# Mutating a nanobody against an FHA domain-containing protein, one candidate at a time

Target, an FHA domain-containing protein from uncultured Parolsenella sp. (possibly one domain of it): MSPSCVRVSCGDMTVPMEVGKEGLVLGREPGCDVVIDHPEVAARHLVLLFRDGVLFAQGLGAANSVLVNGWVLAGLCPLRCGDVVEVRGAGVTIRPWPAAGGRG

Starting nanobody (VHH) and first parent sequence, numbered sequentially along the chain, as is the target: QVQLQESGGGLVQAGGSLRLSCAASGNTGSFSNVGWYRQAPGKEREFVAAIYRRGRTTYADSVKGRFTISRDNAKNTVYLQMNSLKPEDTAVYYCASIFFSYWGQGTQVTVSS

The predicted pose of the binder on its target:
């Protein structure tokens, strides 16, 4: 079972976000769903998708710019609770987050 | 660099309403994603609500259905309408430019029983 929610963290801020049917695009340009103004972040850096009960991550920027559990993200990567997506060099992490009850 | 100024806090009886405002000045590009956080005495700062540049909103479960976040892009201002207030909502409320780590100075909200 894969959650449709994530927690996005940067510095001392954490925000919960639902990955809806239209997905979430993270990047530096103003048209992204999550705008991150950092030189290590591409205009469109990565996308989170929720399809058929599965949460995915896919890089949109330079190769090697996104890590999943410390490994370079390649292609469309399914995510599960406990996974950590990192925007390399930008201090941004994204964690699939289970529904109620847990600290996570 | 953006500067954030909260207003609209105060004392209200349980069941009442308040509307908080967060006005931005300076580099308004950093005002794309705006959130409200709150901190009660002796507790960690917690997320309340966020609004993103394209109008998407997110709420903490504890406030969903009672609080509404909105924005006026022409005024570079974000609002938090707080209805059906409870004593548990008592806290200092902070406006934040999410992902840029800019914080306002806070506005006190006190809900008496």
């Amino acid at each position: 079972m894969s959650p449709s929610c994530v927690r996005v963290s940067c510095g001392d801020m954490t925000v919960p976000m639902e990955v809806g049917k239209e997905g979430l695009v993270l990047g530096r340009e103003p048209g992204c769903d999550v705008v991150i103004d950092h030189p290590e972040v591409a205009a469109r850096h990565l996308v989170l998708l929720f399809r058929d009960g599965v949460l995915f991550a896919q890089g949109l920027g330079a190769a090697n710019s996104v890590l999943v559990n410390g490994w370079v993200l390649a292609g469309l990567c399914p995510l599960r609770c406990g996974d950590v997506v990192e925007v390399r060099g930008a201090g941004v992490t994204i964690r699939p987050w289970p529904a109620a009850g847990g600290r996570g | 660099q953006v500067q954030l100024q909260e207003s609209g806090g105060g004392l209200v009886q349980a069941g009442g309403s308040l509307r908080l405002s967060c006005a931005a000045s300076g580099n308004t590009g950093s005002f794309s994603n705006v959130g409200w956080y709150r901190q009660a005495p002796g507790k960690e700062r917690e997320f309340v609500a966020a609004i993103y540049r394209r109008g998407r909103t997110t709420y903490a479960d504890s406030v969903k259905g009672r609080f509404t976040i909105s924005r006026d892009n022409a005024k570079n201002t974000v609002y938090l309408q707080m209805n059906s207030l409870k004593p548990e909502d008592t806290a200092v409320y902070y406006c934040a430019s999410i992902f840029f780590s800019y914080w306002g100075q806070g506005t006190q909200v006190t809900v008496s029983s």

Nothing here has been tested at the bench: the structures and every effect on binding are a model's predictions.

1. The first candidate carries p.Tyr52Gln in CDR2 and p.Phe99Tyr in CDR3. Their predicted consequence for complex formation with the target is no clear difference, so the parent sequence stays. Tyr52 packs on target Met17; Gln52 keeps that contact and adds a side-chain hydrogen bond to the backbone of target Glu18. Phe99 packs on target Val8, Val15 and Val34, whereas Tyr99 sits against Cys10, Ile36, Asp37, His38 and Val92. The whole pose shifts, and Arg56 of the binder loses its hydrogen bond to the Glu18 backbone. Contacts gained and lost may roughly cancel.

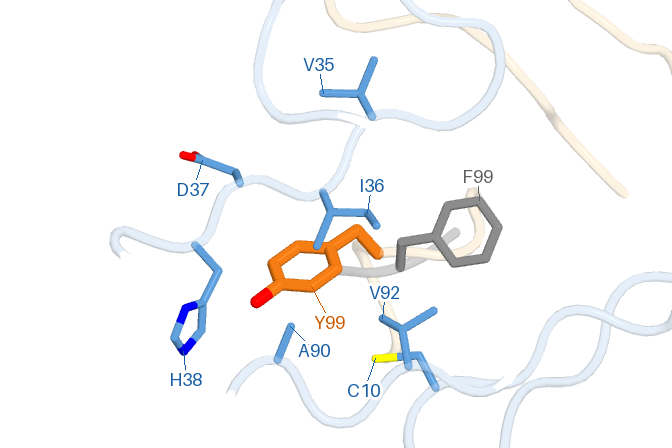
p.Phe99Tyr in CDR3, with the old side chain in gray, the new one in orange and target residues, including Cys10, Ile36 and Val92, in blue. Dashes in these pictures mark polar contacts in a single prediction; the text follows the consensus of the predictions, so the two can differ.

2. The second candidate combines p.Arg56Pro in CDR2 with p.Ile98Thr in CDR3. It would seem that the pair leaves predicted affinity for the target much lower, and the parent sequence is kept. In the parent, the Arg56 side chain hydrogen-bonds to the backbone of target Glu18 and packs on Leu24, while Ile98 packs on target Met13 and Val15. The model finds no trustworthy placement for the mutant, so there are no new contacts to read. Proline cannot offer arginine's charge or hydrogen bonds, and threonine is more polar than isoleucine; either change could plausibly hurt, and the pair does not say which does.

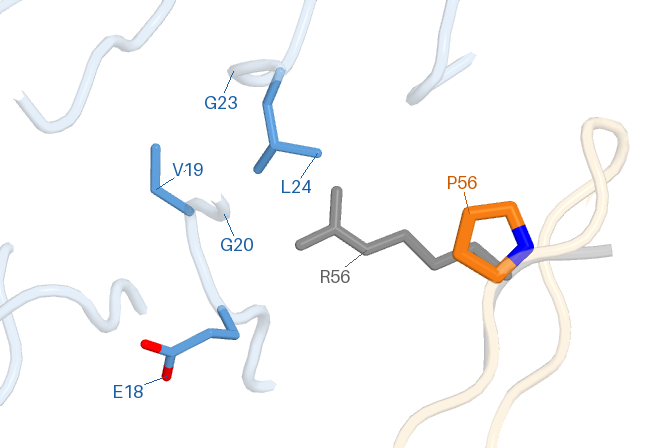
p.Arg56Pro laid onto the earlier design's pose, near target Glu18, Gly23 and Leu24.

3. The third candidate has a single CDR3 mutation, p.Phe99Val. When introduced into this binder, it has next to no predicted effect on binding to the target, and the parent sequence does not change. Phe99 touches target Val8, Val15 and Val34; Val99 packs on Cys10 and Ile36 instead. Valine is smaller but still hydrophobic, which probably lets it find a comparable home on this greasy patch.

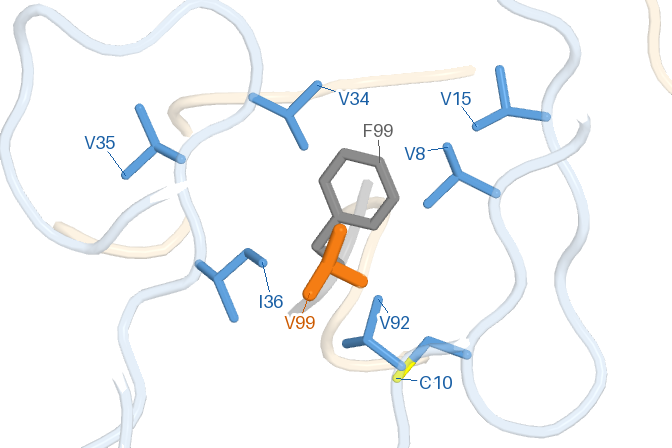
p.Phe99Val in CDR3, near target Val8, Cys10, Val34 and Ile36.

4. Next comes p.Tyr102Phe, alone, near the end of CDR3. The binder bearing it is predicted to perform like the parent sequence, which is retained. Tyr102 only grazes target Met13, and Phe102 does the same. The mutation removes one hydroxyl group from a residue at the margin of the interface, so little was probably at stake.

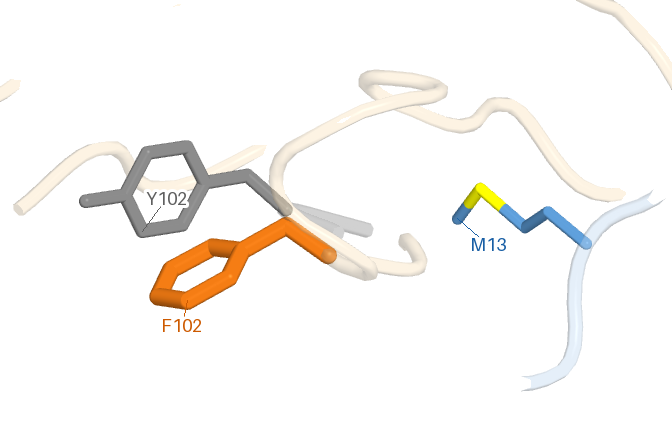
p.Tyr102Phe in CDR3, beside target Met13.

5. This candidate joins two CDR2 mutations, p.Arg53Gly and p.Thr58Ser. Its interface with the target is predicted to be far better than the parent's, and it becomes the new parent sequence. Arg53 had only a slight contact with target Pro30; Gly53 forms a backbone-to-backbone hydrogen bond with target Asp33. Thr58 packed on target Pro16, while the Ser58 side chain hydrogen-bonds to that residue's backbone. Arg56 now packs on Asp33 rather than Leu24, and Phe99 lets go of Val15. The two new hydrogen bonds may account for the gain, but the mutations were made together and cannot be ranked.

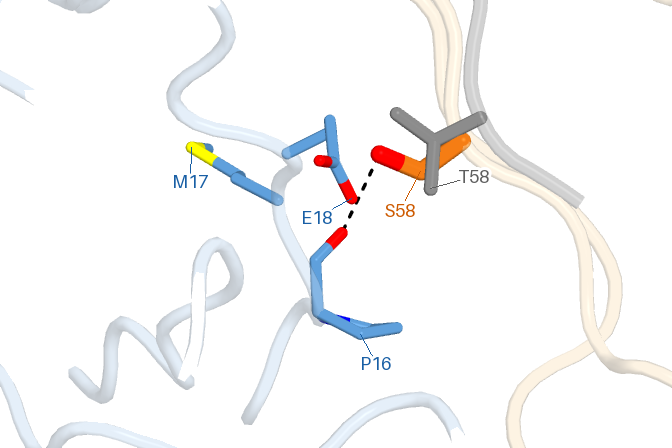
p.Thr58Ser in CDR2, near target Pro16, Met17 and Glu18.

6. Scored next is p.Ala96Val, a lone mutation at the start of CDR3. Predicted verdict: a large loss, and the parent sequence stands. Ala96 packs on target Met13; Val96 hardly meets it. Elsewhere, Trp103 of the binder loses both its hydrogen bond to target Asp12 and its packing there, and Arg56 no longer packs on Asp33. Phe100 picks up Val35, which does not compensate. The likely reason is size: the bulkier valine seems to fit poorly where alanine sat snugly.

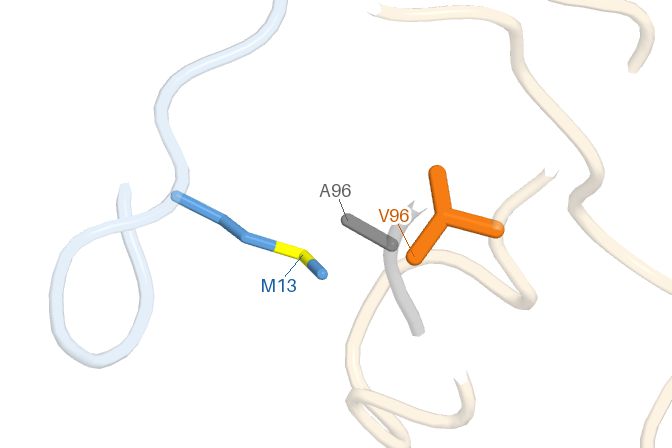
p.Ala96Val in CDR3, beside target Met13.

7. Here p.Gly53Lys and p.Gly55Asp enter CDR2 together. Their predicted consequence for complex formation is a large loss, so the parent sequence remains. Gly53 gives up its backbone hydrogen bond with target Asp33, and Lys53 uses its side chain to reach the backbone of Gly31 instead. Position 55 has no steady target contact before or after. Arg56 also loses its hydrogen bonds to the backbones of target Glu18 and Gly23, while Tyr52 gains contacts with Val15 and Pro16. The lost hydrogen bonds probably outweigh the gained ones, though the share of each mutation is unknown.

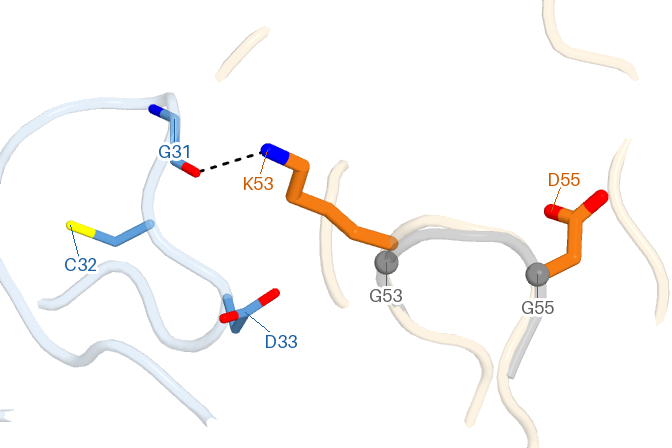
p.Gly53Lys and p.Gly55Asp in CDR2, with the old binder laid onto the new pose, near target Gly31, Cys32 and Asp33.

8. This candidate pairs p.Ser32Phe in CDR1 with p.Arg56Thr in CDR2. It would seem that together they leave predicted affinity far lower, and the parent sequence is unchanged. Phe32 keeps the contact of Ser32 with target Val35 and adds Pro30. Arg56, however, had been hydrogen-bonding to the backbones of Glu18, Val19 and Gly23 and forming a salt bridge with Asp33; Thr56 has no steady target contact. Threonine is short and uncharged, so it cannot replace that salt bridge, which makes position 56 the likelier culprit, though not a proven one.

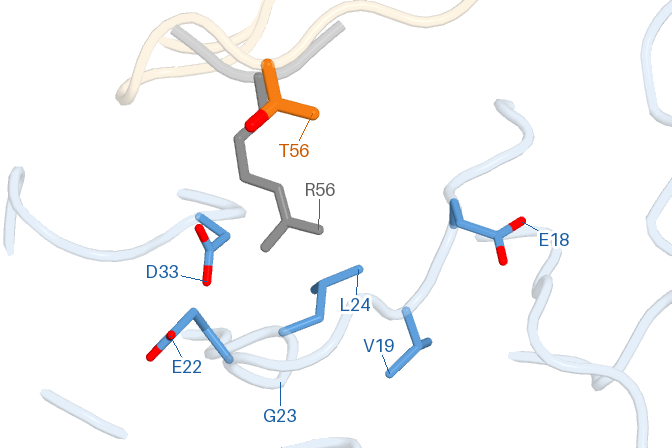
p.Arg56Thr in CDR2, near target Glu18, Gly23, Leu24 and Asp33.

9. The mutations now are p.Arg54Trp in CDR2 and p.Phe99Tyr in CDR3. When introduced into this binder, they are predicted to impair binding to the target severely, and the parent sequence holds. Arg54 packs on target Gly31 and makes a salt bridge with Asp33; Phe99 packs on Val8, Cys10 and Val34. The model offers no dependable pose for the mutant, so its contacts cannot explain the result. Since p.Phe99Tyr was tolerated in the first candidate, albeit in a different parent and beside another mutation, the loss of arginine's positive charge is a reasonable suspect.

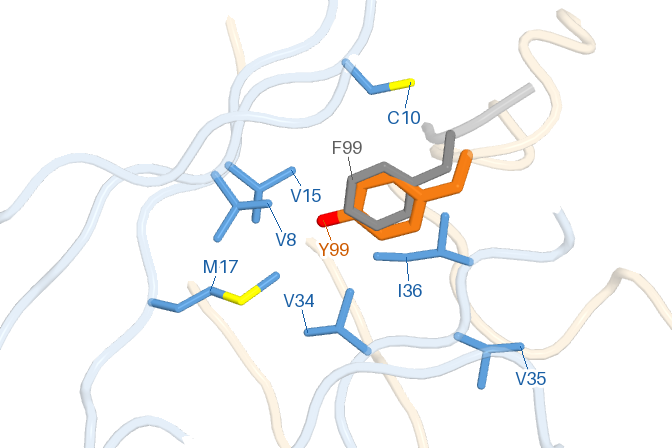
p.Phe99Tyr in CDR3, near target Val8, Cys10, Val34 and Ile36.

10. The next candidate bears p.Gly53Arg, which restores the starting residue in CDR2, and p.Tyr102Asp in CDR3. It is predicted to perform far worse than the parent sequence, which is kept. Arg53 merely brushes target Pro30, and the backbone hydrogen bond from position 53 to Asp33 is gone. Asp102, like Tyr102, only grazes Met13. Trp103 also loses its hydrogen bond to target Asp12. Asp102 adds a negative charge to the binder not far from that acidic residue, so repulsion may contribute, but the pair leaves this open.

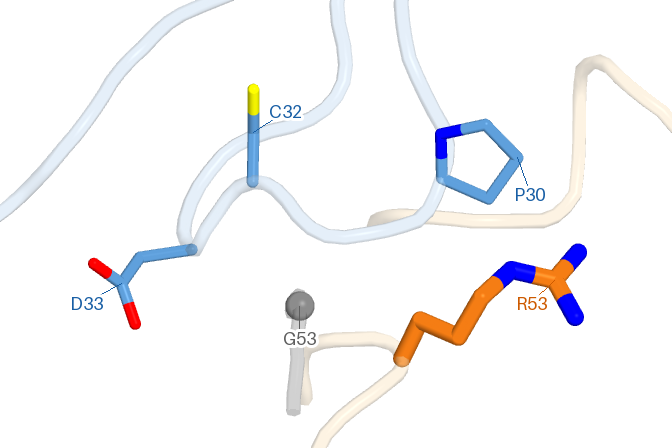
p.Gly53Arg in CDR2, near target Pro30, Cys32 and Asp33.

11. Position 53 is mutated again, with p.Gly53Val in CDR2 and p.Ser97Phe in CDR3. The interface with the target is predicted to be far worse than the parent's, and the parent sequence stays. Val53 packs on target Val35 but loses the backbone hydrogen bond with Asp33, and Arg56 stops packing on Asp33. Phe97 has as slight a contact with Met13 as Ser97 had. One hydrophobic contact is probably a poor exchange for the lost hydrogen bond, although the part played by Phe97 is unresolved.

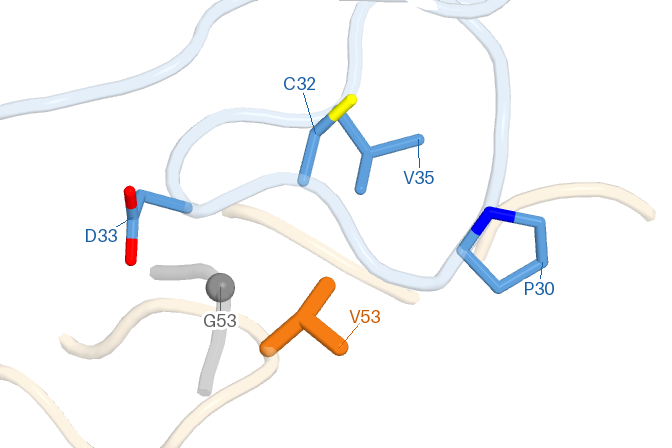
p.Gly53Val in CDR2, near target Pro30, Asp33 and Val35.

12. Scored alone: p.Phe99Ile in CDR3. Predicted verdict: a gain, and this candidate becomes the parent sequence. Phe99 packs on target Val8, Cys10 and Val34; Ile99 keeps the last two and exchanges Val8 for Ile36. With no other mutation present, the gain belongs to this one. A compact aliphatic side chain seems to suit these hydrophobic neighbors.

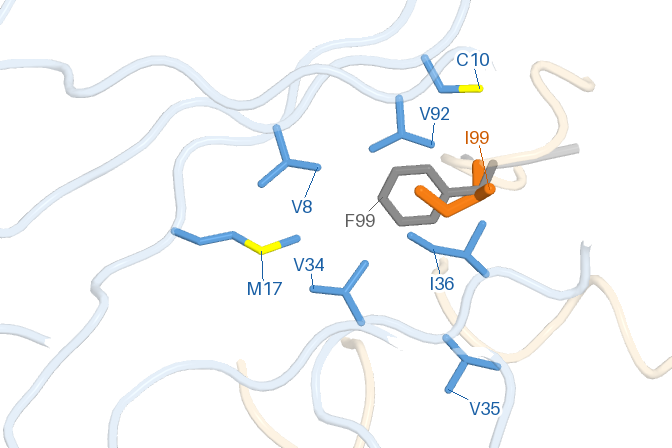
p.Phe99Ile in CDR3, near target Val8, Cys10, Val34 and Ile36.

13. This candidate carries p.Arg54Tyr in CDR2 and p.Ile99Gln in CDR3. The predicted consequence for complex formation is a large loss, and the parent sequence remains. Arg54 had salt bridges with target Glu22 and Asp33 and packed on Gly31, while Ile99 lay against Cys10, Val34 and Ile36. No reliable pose emerges for the mutant. Tyrosine lacks arginine's positive charge, and glutamine puts a polar group among hydrophobic residues; both are plausible causes.

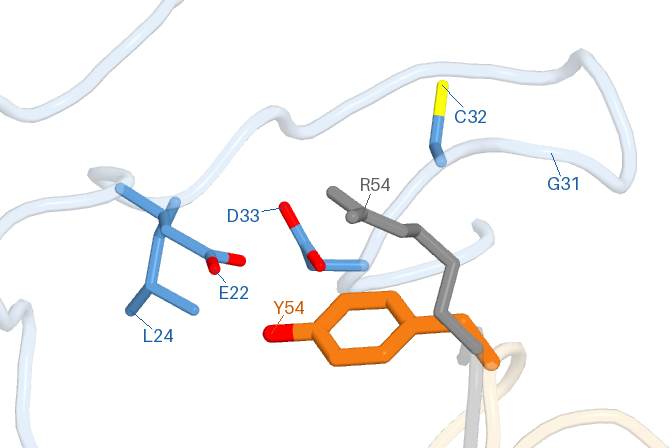
p.Arg54Tyr laid onto the earlier design's pose, near target Glu22, Gly31 and Asp33.

14. Two more positions change: p.Thr57Ile in CDR2 and p.Ser101His in CDR3. It would seem that they leave predicted affinity far lower, so the parent sequence is retained. Position 57 has no steady target contact in either form. The Ser101 side chain hydrogen-bonds to the backbone of target Cys10; His101 keeps this, adds the Gly11 backbone and packs on both. Trp103, however, loses its hydrogen bond to Asp12. That loss hardly seems enough to explain so large a drop, and the contacts offer nothing clearer.

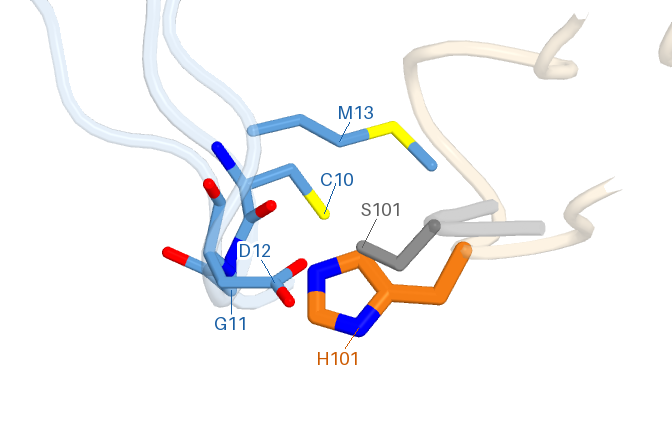
p.Ser101His in CDR3, near target Cys10, Gly11 and Asp12.

15. Now p.Ala50Met in CDR2 joins p.Tyr102Ala in CDR3. When introduced into this binder, the pair is predicted to impair binding strongly, and the parent sequence does not move. Ala50 scarcely meets target Val15, whereas Met50 packs on it. Ala102 still only grazes Met13. Several neighbors gain contacts, yet Arg54 loses its salt bridge with Glu22 and its packing on Gly31. The much larger methionine may disturb its surroundings, but the contacts do not settle the matter.

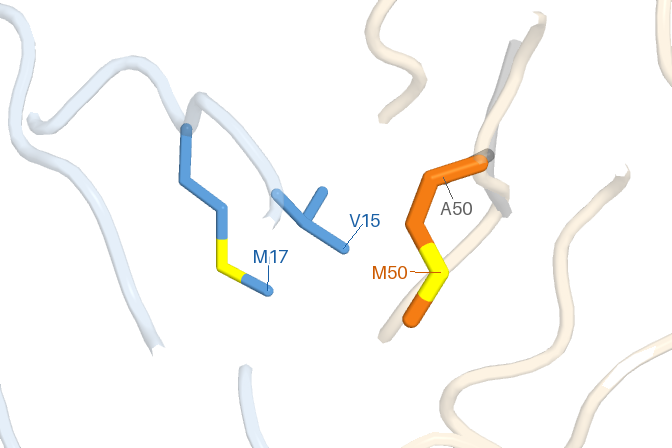
p.Ala50Met in CDR2, near target Val15 and Met17.

16. Another pair follows, p.Arg54Ile in CDR2 and p.Tyr102Glu in CDR3. The binder bearing it is predicted to perform worse than the parent sequence, which stays in place. Ile54 still packs on target Gly31, but the salt bridges with Glu22 and Asp33 are gone. Glu102, like Tyr102, has only marginal contact with Met13. Isoleucine carries no charge to answer the target's acidic residues, which probably matters, though Glu102 may share the blame.

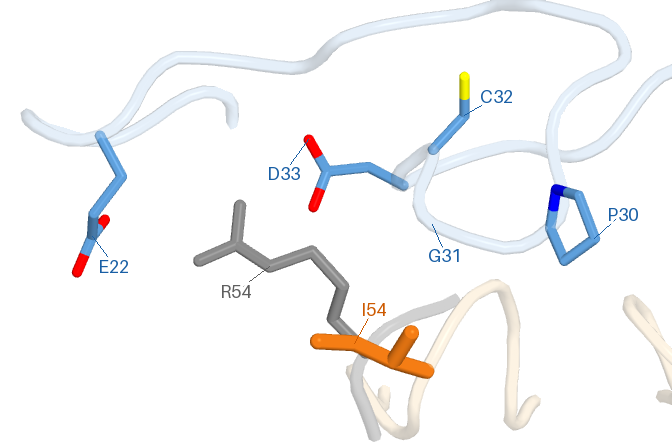
p.Arg54Ile in CDR2, near target Glu22, Gly31 and Asp33.

17. This candidate brings two CDR3 mutations, p.Ile98Phe and p.Phe100Ser. Its interface with the target is predicted to be better than the parent's, and it takes over as the parent sequence. Phe98 packs on target Met13 and Val15, just as Ile98 did. Phe100 had packed on Asp37; Ser100 has no steady target contact. Ala50 now packs on Val15, while Arg54 loses its salt bridge with Glu22. The larger aromatic ring at position 98 may cover the hydrophobic pair more fully, but the contact changes are too modest to explain the gain or to divide it between the mutations.

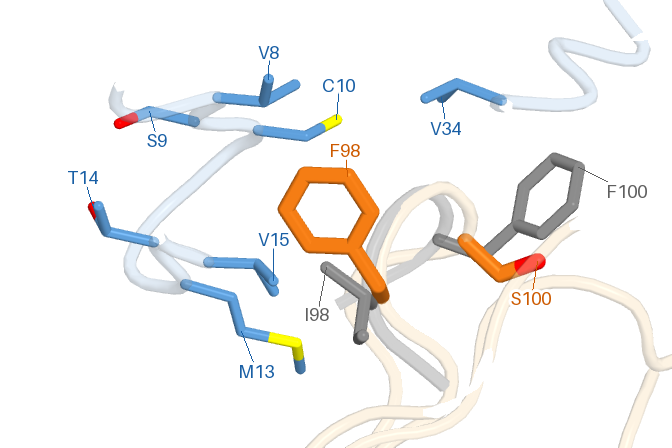
p.Ile98Phe and p.Phe100Ser in CDR3, near target Cys10, Met13, Val15 and Val34.

The last parent sequence is the best design overall, predicted to be far better than the starting nanobody. It carries p.Arg53Gly, p.Thr58Ser, p.Ile98Phe, p.Phe99Ile and p.Phe100Ser: QVQLQESGGGLVQAGGSLRLSCAASGNTGSFSNVGWYRQAPGKEREFVAAIYGRGRTSYADSVKGRFTISRDNAKNTVYLQMNSLKPEDTAVYYCASFISSYWGQGTQVTVSS

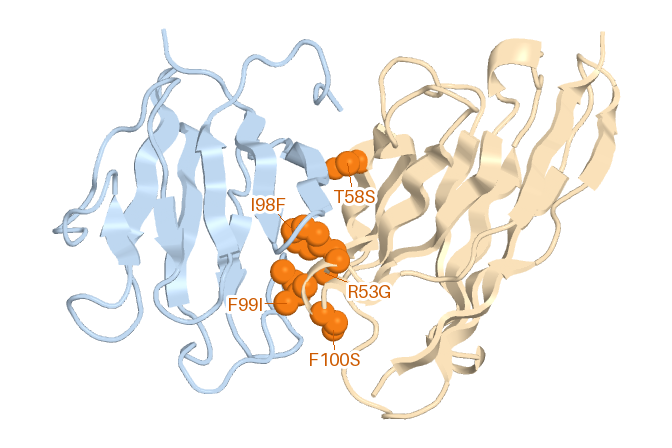
The whole final complex, with the target in pale blue, the binder in pale orange and the side chains that differ from the start as orange spheres.

## What this target wants from a binder

The predictions favor a binder that meets two kinds of surface: a hydrophobic patch, and a stretch of acidic residues and exposed backbone.

CDR3 serves the first. Position 99 faces target Val34 and Ile36 and favors a hydrophobic side chain. Isoleucine gives a gain by itself, valine matched phenylalanine in the original parent, and glutamine appears only in a candidate that fared far worse. Tyrosine gave mixed results, always beside another mutation. Position 98, against Met13 and Val15, also seems to want a hydrophobic residue, with phenylalanine present in a gain and threonine in a large loss, both in pairs. Position 96 should stay small: valine alone is costly.

CDR2 serves the second. Arginine looks valuable at 54 and 56, where it can pair with target Asp33, and at 56 it also reaches the backbones of Glu18, Val19 and Gly23. Every replacement tried at either position fared worse, though always alongside a second mutation. The salt bridge from Arg54 to Glu22 seems less essential, since the final design lacks it. Glycine is favored at 53, where its backbone bonds to Asp33; lysine, arginine and valine all lost that bond, again in pairs. Serine at 58 accompanies the largest gain, reaching the backbone of Pro16.

In the framework, Trp103 holds Asp12 and is worth protecting, because three of the heavily losing candidates lose that hydrogen bond. Tyr102 is marginal: phenylalanine is harmless there, while aspartate, glutamate and alanine appear only in losing pairs. What to avoid, then, is bulk at 96, uncharged replacements for the two arginines, and any side chain at 53 that costs the backbone bond. A new contact is no guarantee either, as several losing candidates gained some.